# Fitting a nanobody to a BrnT family toxin

How does a nanobody grip a surface that mixes exposed backbone, aromatic rings and charges of both signs? Polar groups need partners to replace the water they give up, while rings need something that fits against them. That is the problem posed by this site on a BrnT family toxin from Sphaerochaeta.

Target sequence: MYTWDPEKSKKNKKKHGFSFEDIADVFDDPNLLDWADWEHSTLEETRYQCIGRHGIYLVIMIAYTDRNGVIRIISAREASPREKKAYYEYEEKRR

Starting nanobody: QVQLQESGGGLVQAGGSLRLSCAASGNIFSRRTMGWYRQAPGKEREFVAAINRNGIAAYADSVKGRFTISRDNAKNTVYLQMNSLKPEDTAVYYCASGLRAYWGQGTQVTVSS

Every structure and outcome here is a model's prediction, and none is a measurement. Residues are numbered sequentially along each chain, without an antibody numbering scheme. Each mutant is built from the current lead and compared with it, and swaps are always in the binder, whose three binding loops are CDR1, CDR2 and CDR3.

## CDR2 and the target's tail

What's the predicted binding outcome of R53V, I56Y and A101W?

Result: A large reduction. In CDR2, binder R53 forms a salt bridge with target D34, and binder I56 nestles against target P30 and R94. Binder A101, in CDR3, only grazes target W35. The mutant cannot be placed reliably, perhaps because it loses a charge pair while adding two bulky rings.

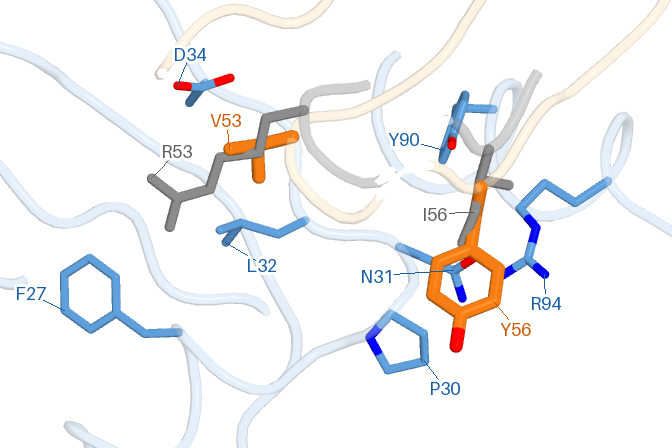
I56Y and R53V near target P30, D34, Y90 and R94, with old side chains in gray, new ones in orange and target residues in blue. Here and below, any dashes link polar atoms that lie close in one sampled model; the description keeps to bonds found in a majority of the models.

Consider A57D with S97E. Is the pair predicted to raise, lower or preserve binding?

Result: It raises it, and this mutant becomes the current lead. Binder D57 keeps alanine's backbone hydrogen bond to R95, the target's last residue, and adds packing and a salt bridge there. In CDR3, where serine hardly reaches target W35, binder E97 lies against the ring and hydrogen bonds to the backbone of target A36. Either swap could be responsible. Meanwhile, binder R31 takes over from its neighbor R32 against target D34 and Y48.

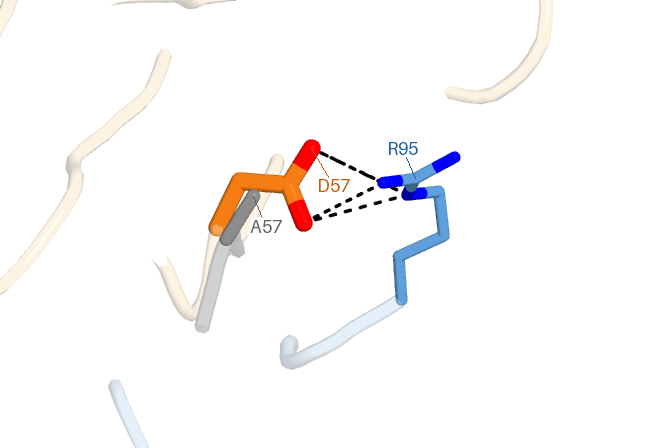
A57D beside target R95.

## The target's strand edge and its flanks

Which direction does predicted affinity move with N27D and N52I?

Result: Sharply downward. Binder N27 in CDR1 is peripheral, but binder N52 in CDR2 hydrogen bonds to target Y90 and to the backbone of target P30 and L32. An isoleucine side chain can make none of those bonds, which may be why no dependable complex emerges.

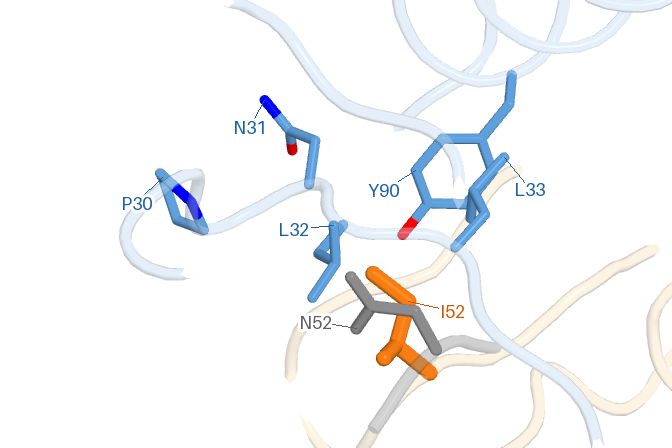
N52I overlaid on the current lead's pose, near target P30, L32 and Y90.

Do T33H and Y59E make this a weaker binder in the model?

Result: Yes, much weaker, and its position is uncertain. Binder T33 in CDR1 pairs backbone to backbone with D34 in a target strand. Binder Y59 in CDR2 does the same with target K93 and rests on target R95. Histidine may crowd the first pairing, and glutamate offers no ring to support the second.

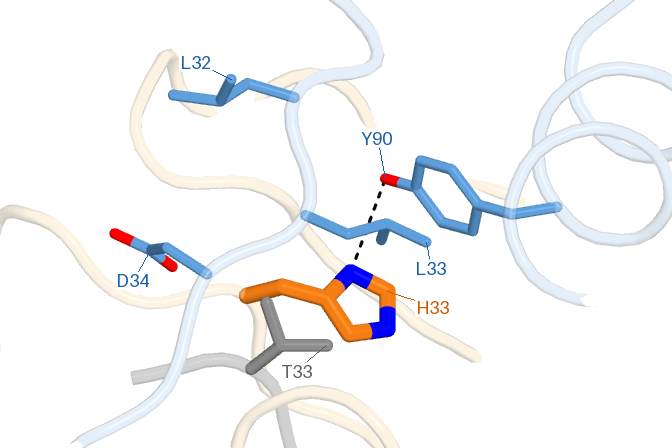
T33H among target L32, L33, D34 and Y90.

Going by the predictions, can I order I28T with D57P without worrying about losing binding?

Result: No, binding likely drops. In CDR1, binder T28 trades packing against target Y48 for a hydrogen bond. Binder P57 loses both the backbone bond and the salt bridge to target R95. Proline has neither an amide hydrogen nor a charge, making it the likelier culprit.

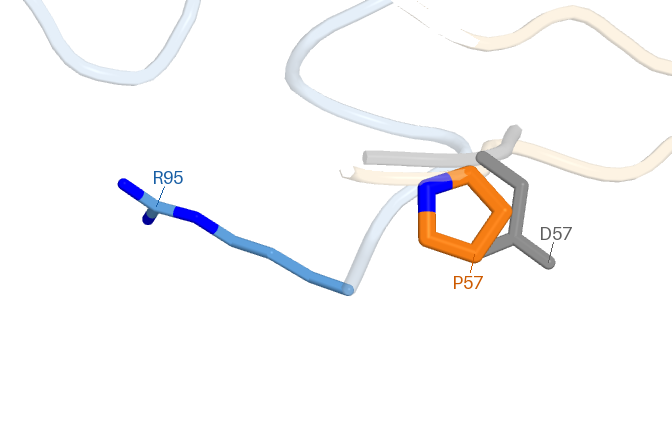
D57P beside target R95.

What's the computed binding outcome of A58G and E97S?

Result: A steep reduction, with no clear binding mode. Binder A58 in CDR2 tucks against target Y90 and K93, and glycine removes its methyl group while freeing the backbone. Serine is probably too short to keep binder E97's hold on target W35 and A36.

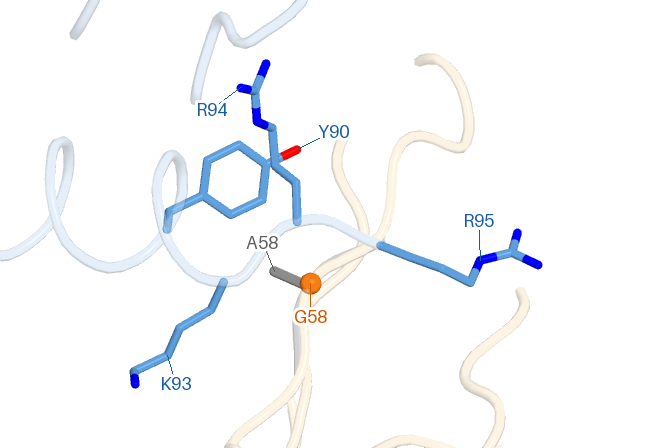
A58G overlaid on the current lead's pose, near target Y90, K93, R94 and R95.

## Around target D34 and D66

Consider R31Y, R53D and G98K. Do they raise, lower or preserve modelled binding?

Result: They lower it greatly. Binder R31 in CDR1 pairs with target D66, and binder R53 with target D34. The swaps remove both positive charges and put an acid near an acid. Lysine may also be awkward in CDR3, where binder G98 skims target W35. The mutant's placement is too uncertain to separate these effects.

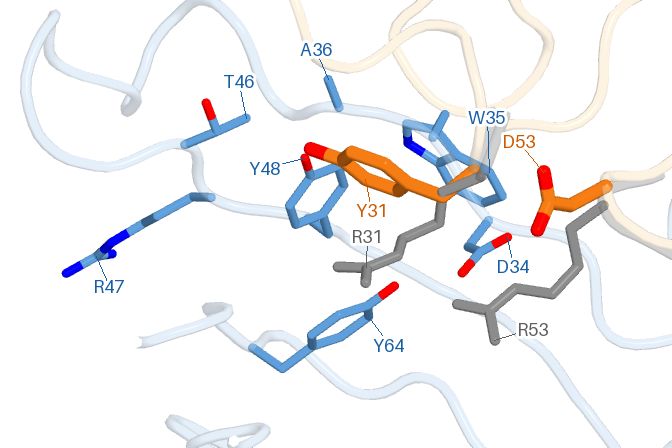
R31Y and R53D overlaid on the current lead's pose, near target D34, Y48 and Y64.

Which way does predicted affinity move with R31E and R32Y?

Result: Far downward. Binder E31 gives up arginine's contacts with target Y48, Y64 and D66, and only brushes target D34. Binder Y32 settles against target D34 and Y48, more contact than its arginine has in the current lead. Even so, exchanging two positive charges for a negative one plausibly suits this acidic patch poorly.

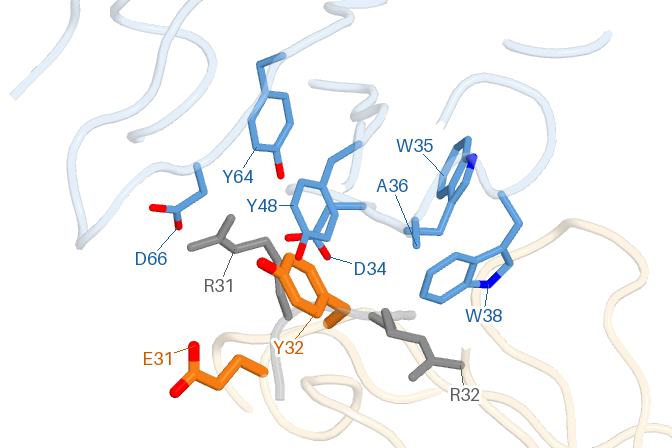
R31E and R32Y near target D34, Y48, Y64 and D66.

## Target W35, W38 and the helix

Are N54D, Y59F and E97P expected to weaken binding?

Result: Yes, severely, and no trustworthy pose remains. Binder N54 in CDR2 hydrogen bonds to the backbone of target P30, and aspartate lacks its donor group. Proline could distort CDR3 while losing binder E97's bond to target A36. Y59F looks milder, since it keeps the ring that meets target R95, but its effect is not isolated.

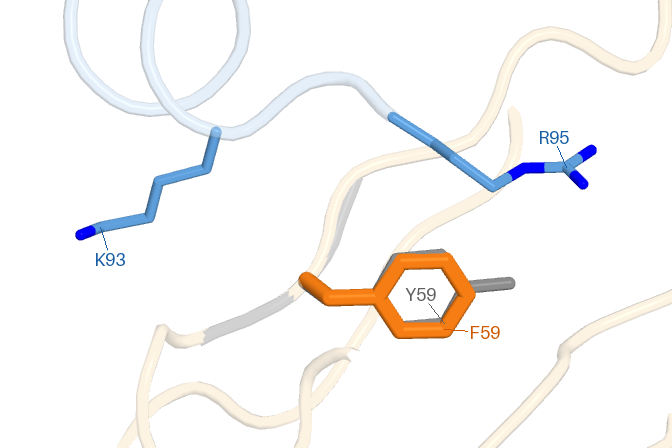
Y59F overlaid on the current lead's pose, beside target K93 and R95.

Can I order A50I, R100W and Y102W without expecting to lose binding?

Result: Yes, binding is predicted to improve, and all three swaps join the current lead. Binder R100 in CDR3 has no lasting partner, whereas W100 lies against R82 and E83 on the target helix. A broad, neutral ring probably suits those long side chains better than another positive charge. Binder I50 in CDR2 meets target Y90, as alanine does. Binder W102 in CDR3 still packs against target W38, though it loses tyrosine's hydrogen bond.

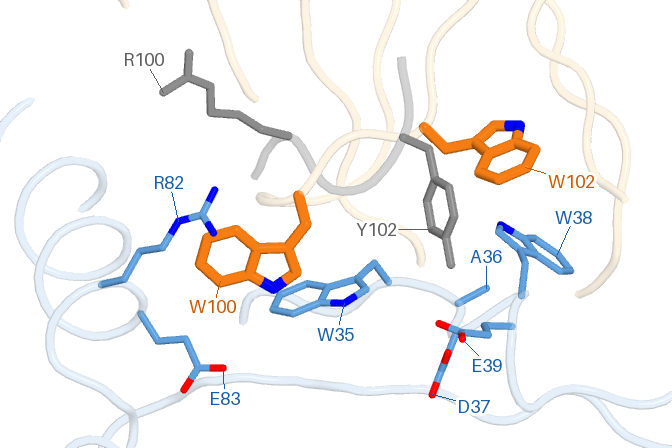
R100W and Y102W with target W35, W38, R82 and E83.

What's the predicted binding outcome of R31Q, R53K and L99H?

Result: A large reduction. Binder Q31 lets go of the target, and binder K53, despite its charge, loses the salt bridge to target D34 and the hydrogen bond to target Y64. Arginine's forked tip may matter at position 53. In CDR3, binder H99 keeps leucine's contact with target A86 but loses target W35.

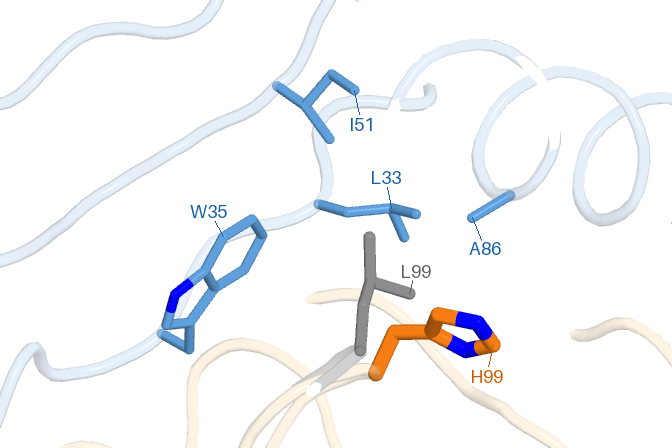
L99H among target L33, W35, I51 and A86.

Consider I50A, E97S and W100R. Do they raise, lower or preserve computed binding?

Result: They lower it. All three restore starting residues. Binder A50 still touches target Y90, but binder S97 loses hydrogen bonds to target A36 and W38, and binder R100 leaves the helix. The contacts point toward the CDR3 swaps.

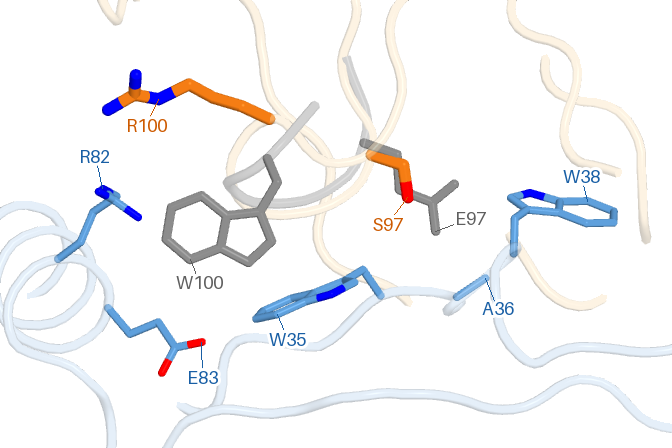
W100R and E97S with target W35, A36, W38, R82 and E83.

Which direction does modelled affinity move with R53Y, E97F and L99I?

Result: Steeply downward. Binder Y53 and F97 rest against target L32 and A36 respectively, but the salt bridge and hydrogen bonds of the old side chains disappear. Binder I99 keeps target W35 and loses target A86. Ring packing seems a poor substitute for those polar links.

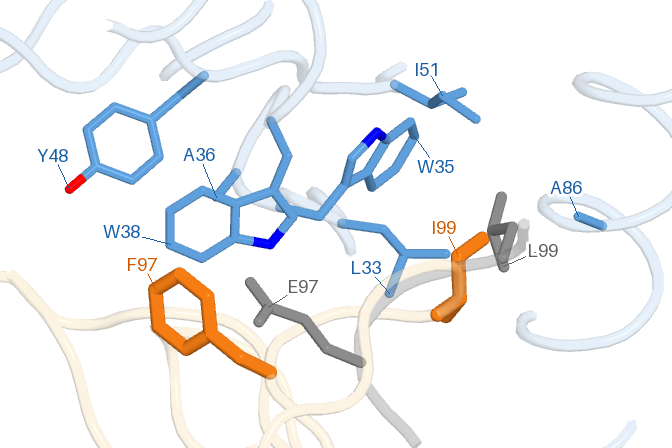
L99I and E97F near target L33, W35, A36, W38 and A86.

Do M34I and W100R make this a weaker binder in the model?

Result: Yes, weaker. Binder position 34, in CDR1, makes no consistent target contact with either side chain, while W100R removes the packing on target R82 and E83. That suggests the tryptophan contributes, although M34I could act indirectly through loop shape. Binder R31 and R53 also each lose a contact with target Y64.

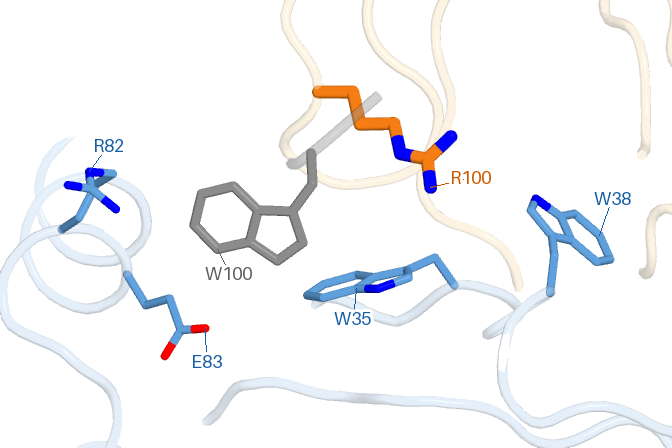
W100R near target W35, W38, R82 and E83.

## Around target P30 and Y90

Do the predictions let me order N52S with E97S without worrying about binding?

Result: No, binding is expected to drop sharply. Binder S52 loses asparagine's hydrogen bonds to target P30, L32 and Y90, and binder S97 barely reaches target W35. E97S also appears in a mutant with a smaller loss, so N52S probably adds damage. Serine is polar, but apparently too short.

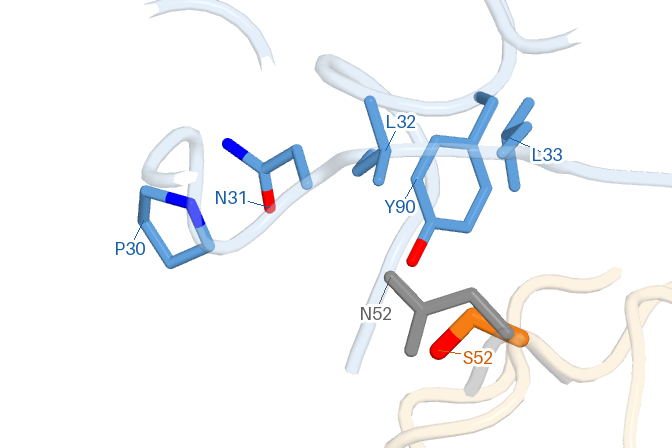
N52S among target P30, L32, L33 and Y90.

What's the modelled binding outcome of A58G and W100R?

Result: A major reduction. Binder A58 fits against target Y90, K93 and R94, whereas glycine only skirts the tail. Binder R100 again loses the helix. The other W100R mutants suffer less, which suggests that alanine's methyl group, or its stiffer backbone, matters.

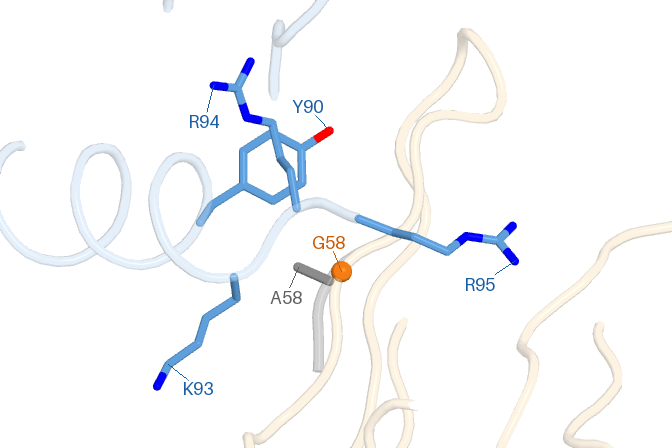
A58G beside target Y90, K93, R94 and R95.

Consider N52W with E97L. Is binding predicted to rise, fall or hold?

Result: It falls a long way, leaving no convincing pose. Tryptophan is probably too large for binder N52's niche between target P30, L32 and Y90. Leucine's side chain cannot replace binder E97's hydrogen bonds to target A36 and W38.

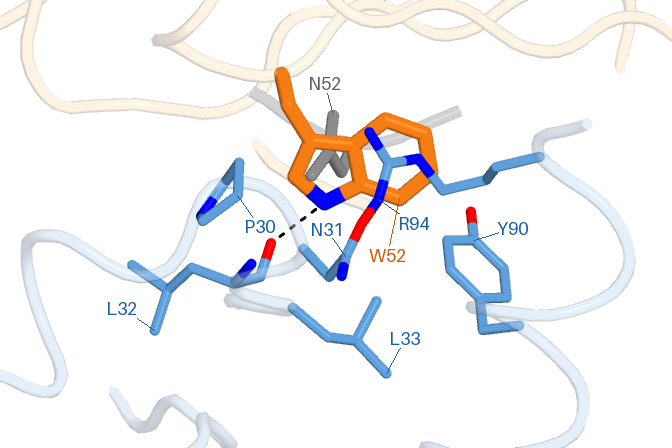
N52W overlaid on the current lead's pose, near target P30, L32, Y90 and R94.

Which direction does predicted affinity move with R31I and N54R?

Result: Hardly anywhere, so the current lead stays. Binder I31 loses arginine's contacts, including the salt bridge to target D66, but binder R32 steps in to pair with target D34 and pack against target Y48. Binder R54 rests on target P30 and shifts its hydrogen bond to the backbone of target F27. The neighboring arginine may cover the loss, or N54R may offset it.

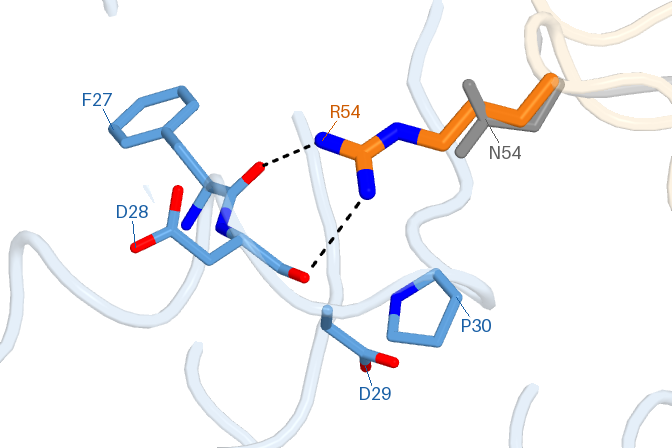
N54R beside target F27, D28, D29 and P30.

## What this target wants

The best design overall carries A50I, A57D, S97E, R100W and Y102W. It is predicted to bind far better than the start, with a confidently modelled interface.

Its sequence: QVQLQESGGGLVQAGGSLRLSCAASGNIFSRRTMGWYRQAPGKEREFVAIINRNGIDAYADSVKGRFTISRDNAKNTVYLQMNSLKPEDTAVYYCAEGLWAWWGQGTQVTVSS

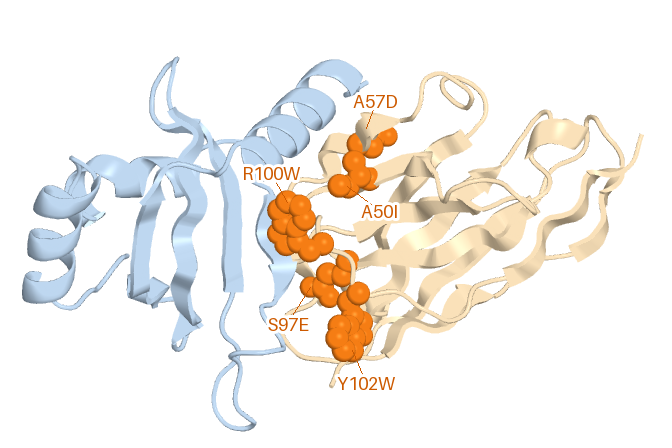
The final complex, with the target in pale blue, the binder in pale orange and side chains that differ from the start as orange spheres.

Because every mutant combines swaps, preferences at single positions are inferences. The predictions favor keeping the backbone pairing of binder T33, D57 and Y59 with target D34, R95 and K93 respectively. Aspartate suits binder position 57, though its salt bridge is absent from the final model. Beside target Y90, they favor asparagine at binder position 52 for its hydrogen bonds and alanine at 58 for its close fit.

Facing target D34 and D66, they favor arginine at binder position 53 and another in CDR1, where R31 appears replaceable if R32 can step in. In CDR3, they favor glutamate at 97 for hydrogen bonds to target A36 and W38, leucine at 99 against target W35 and A86, tryptophan at 100 on the helix, and an aromatic ring at 102 against target W38.

The predictions disfavor acids facing the acidic patch, proline at binder position 57, glycine at 58, and side chains at 52, 53 or 97 that give up those positions' polar links.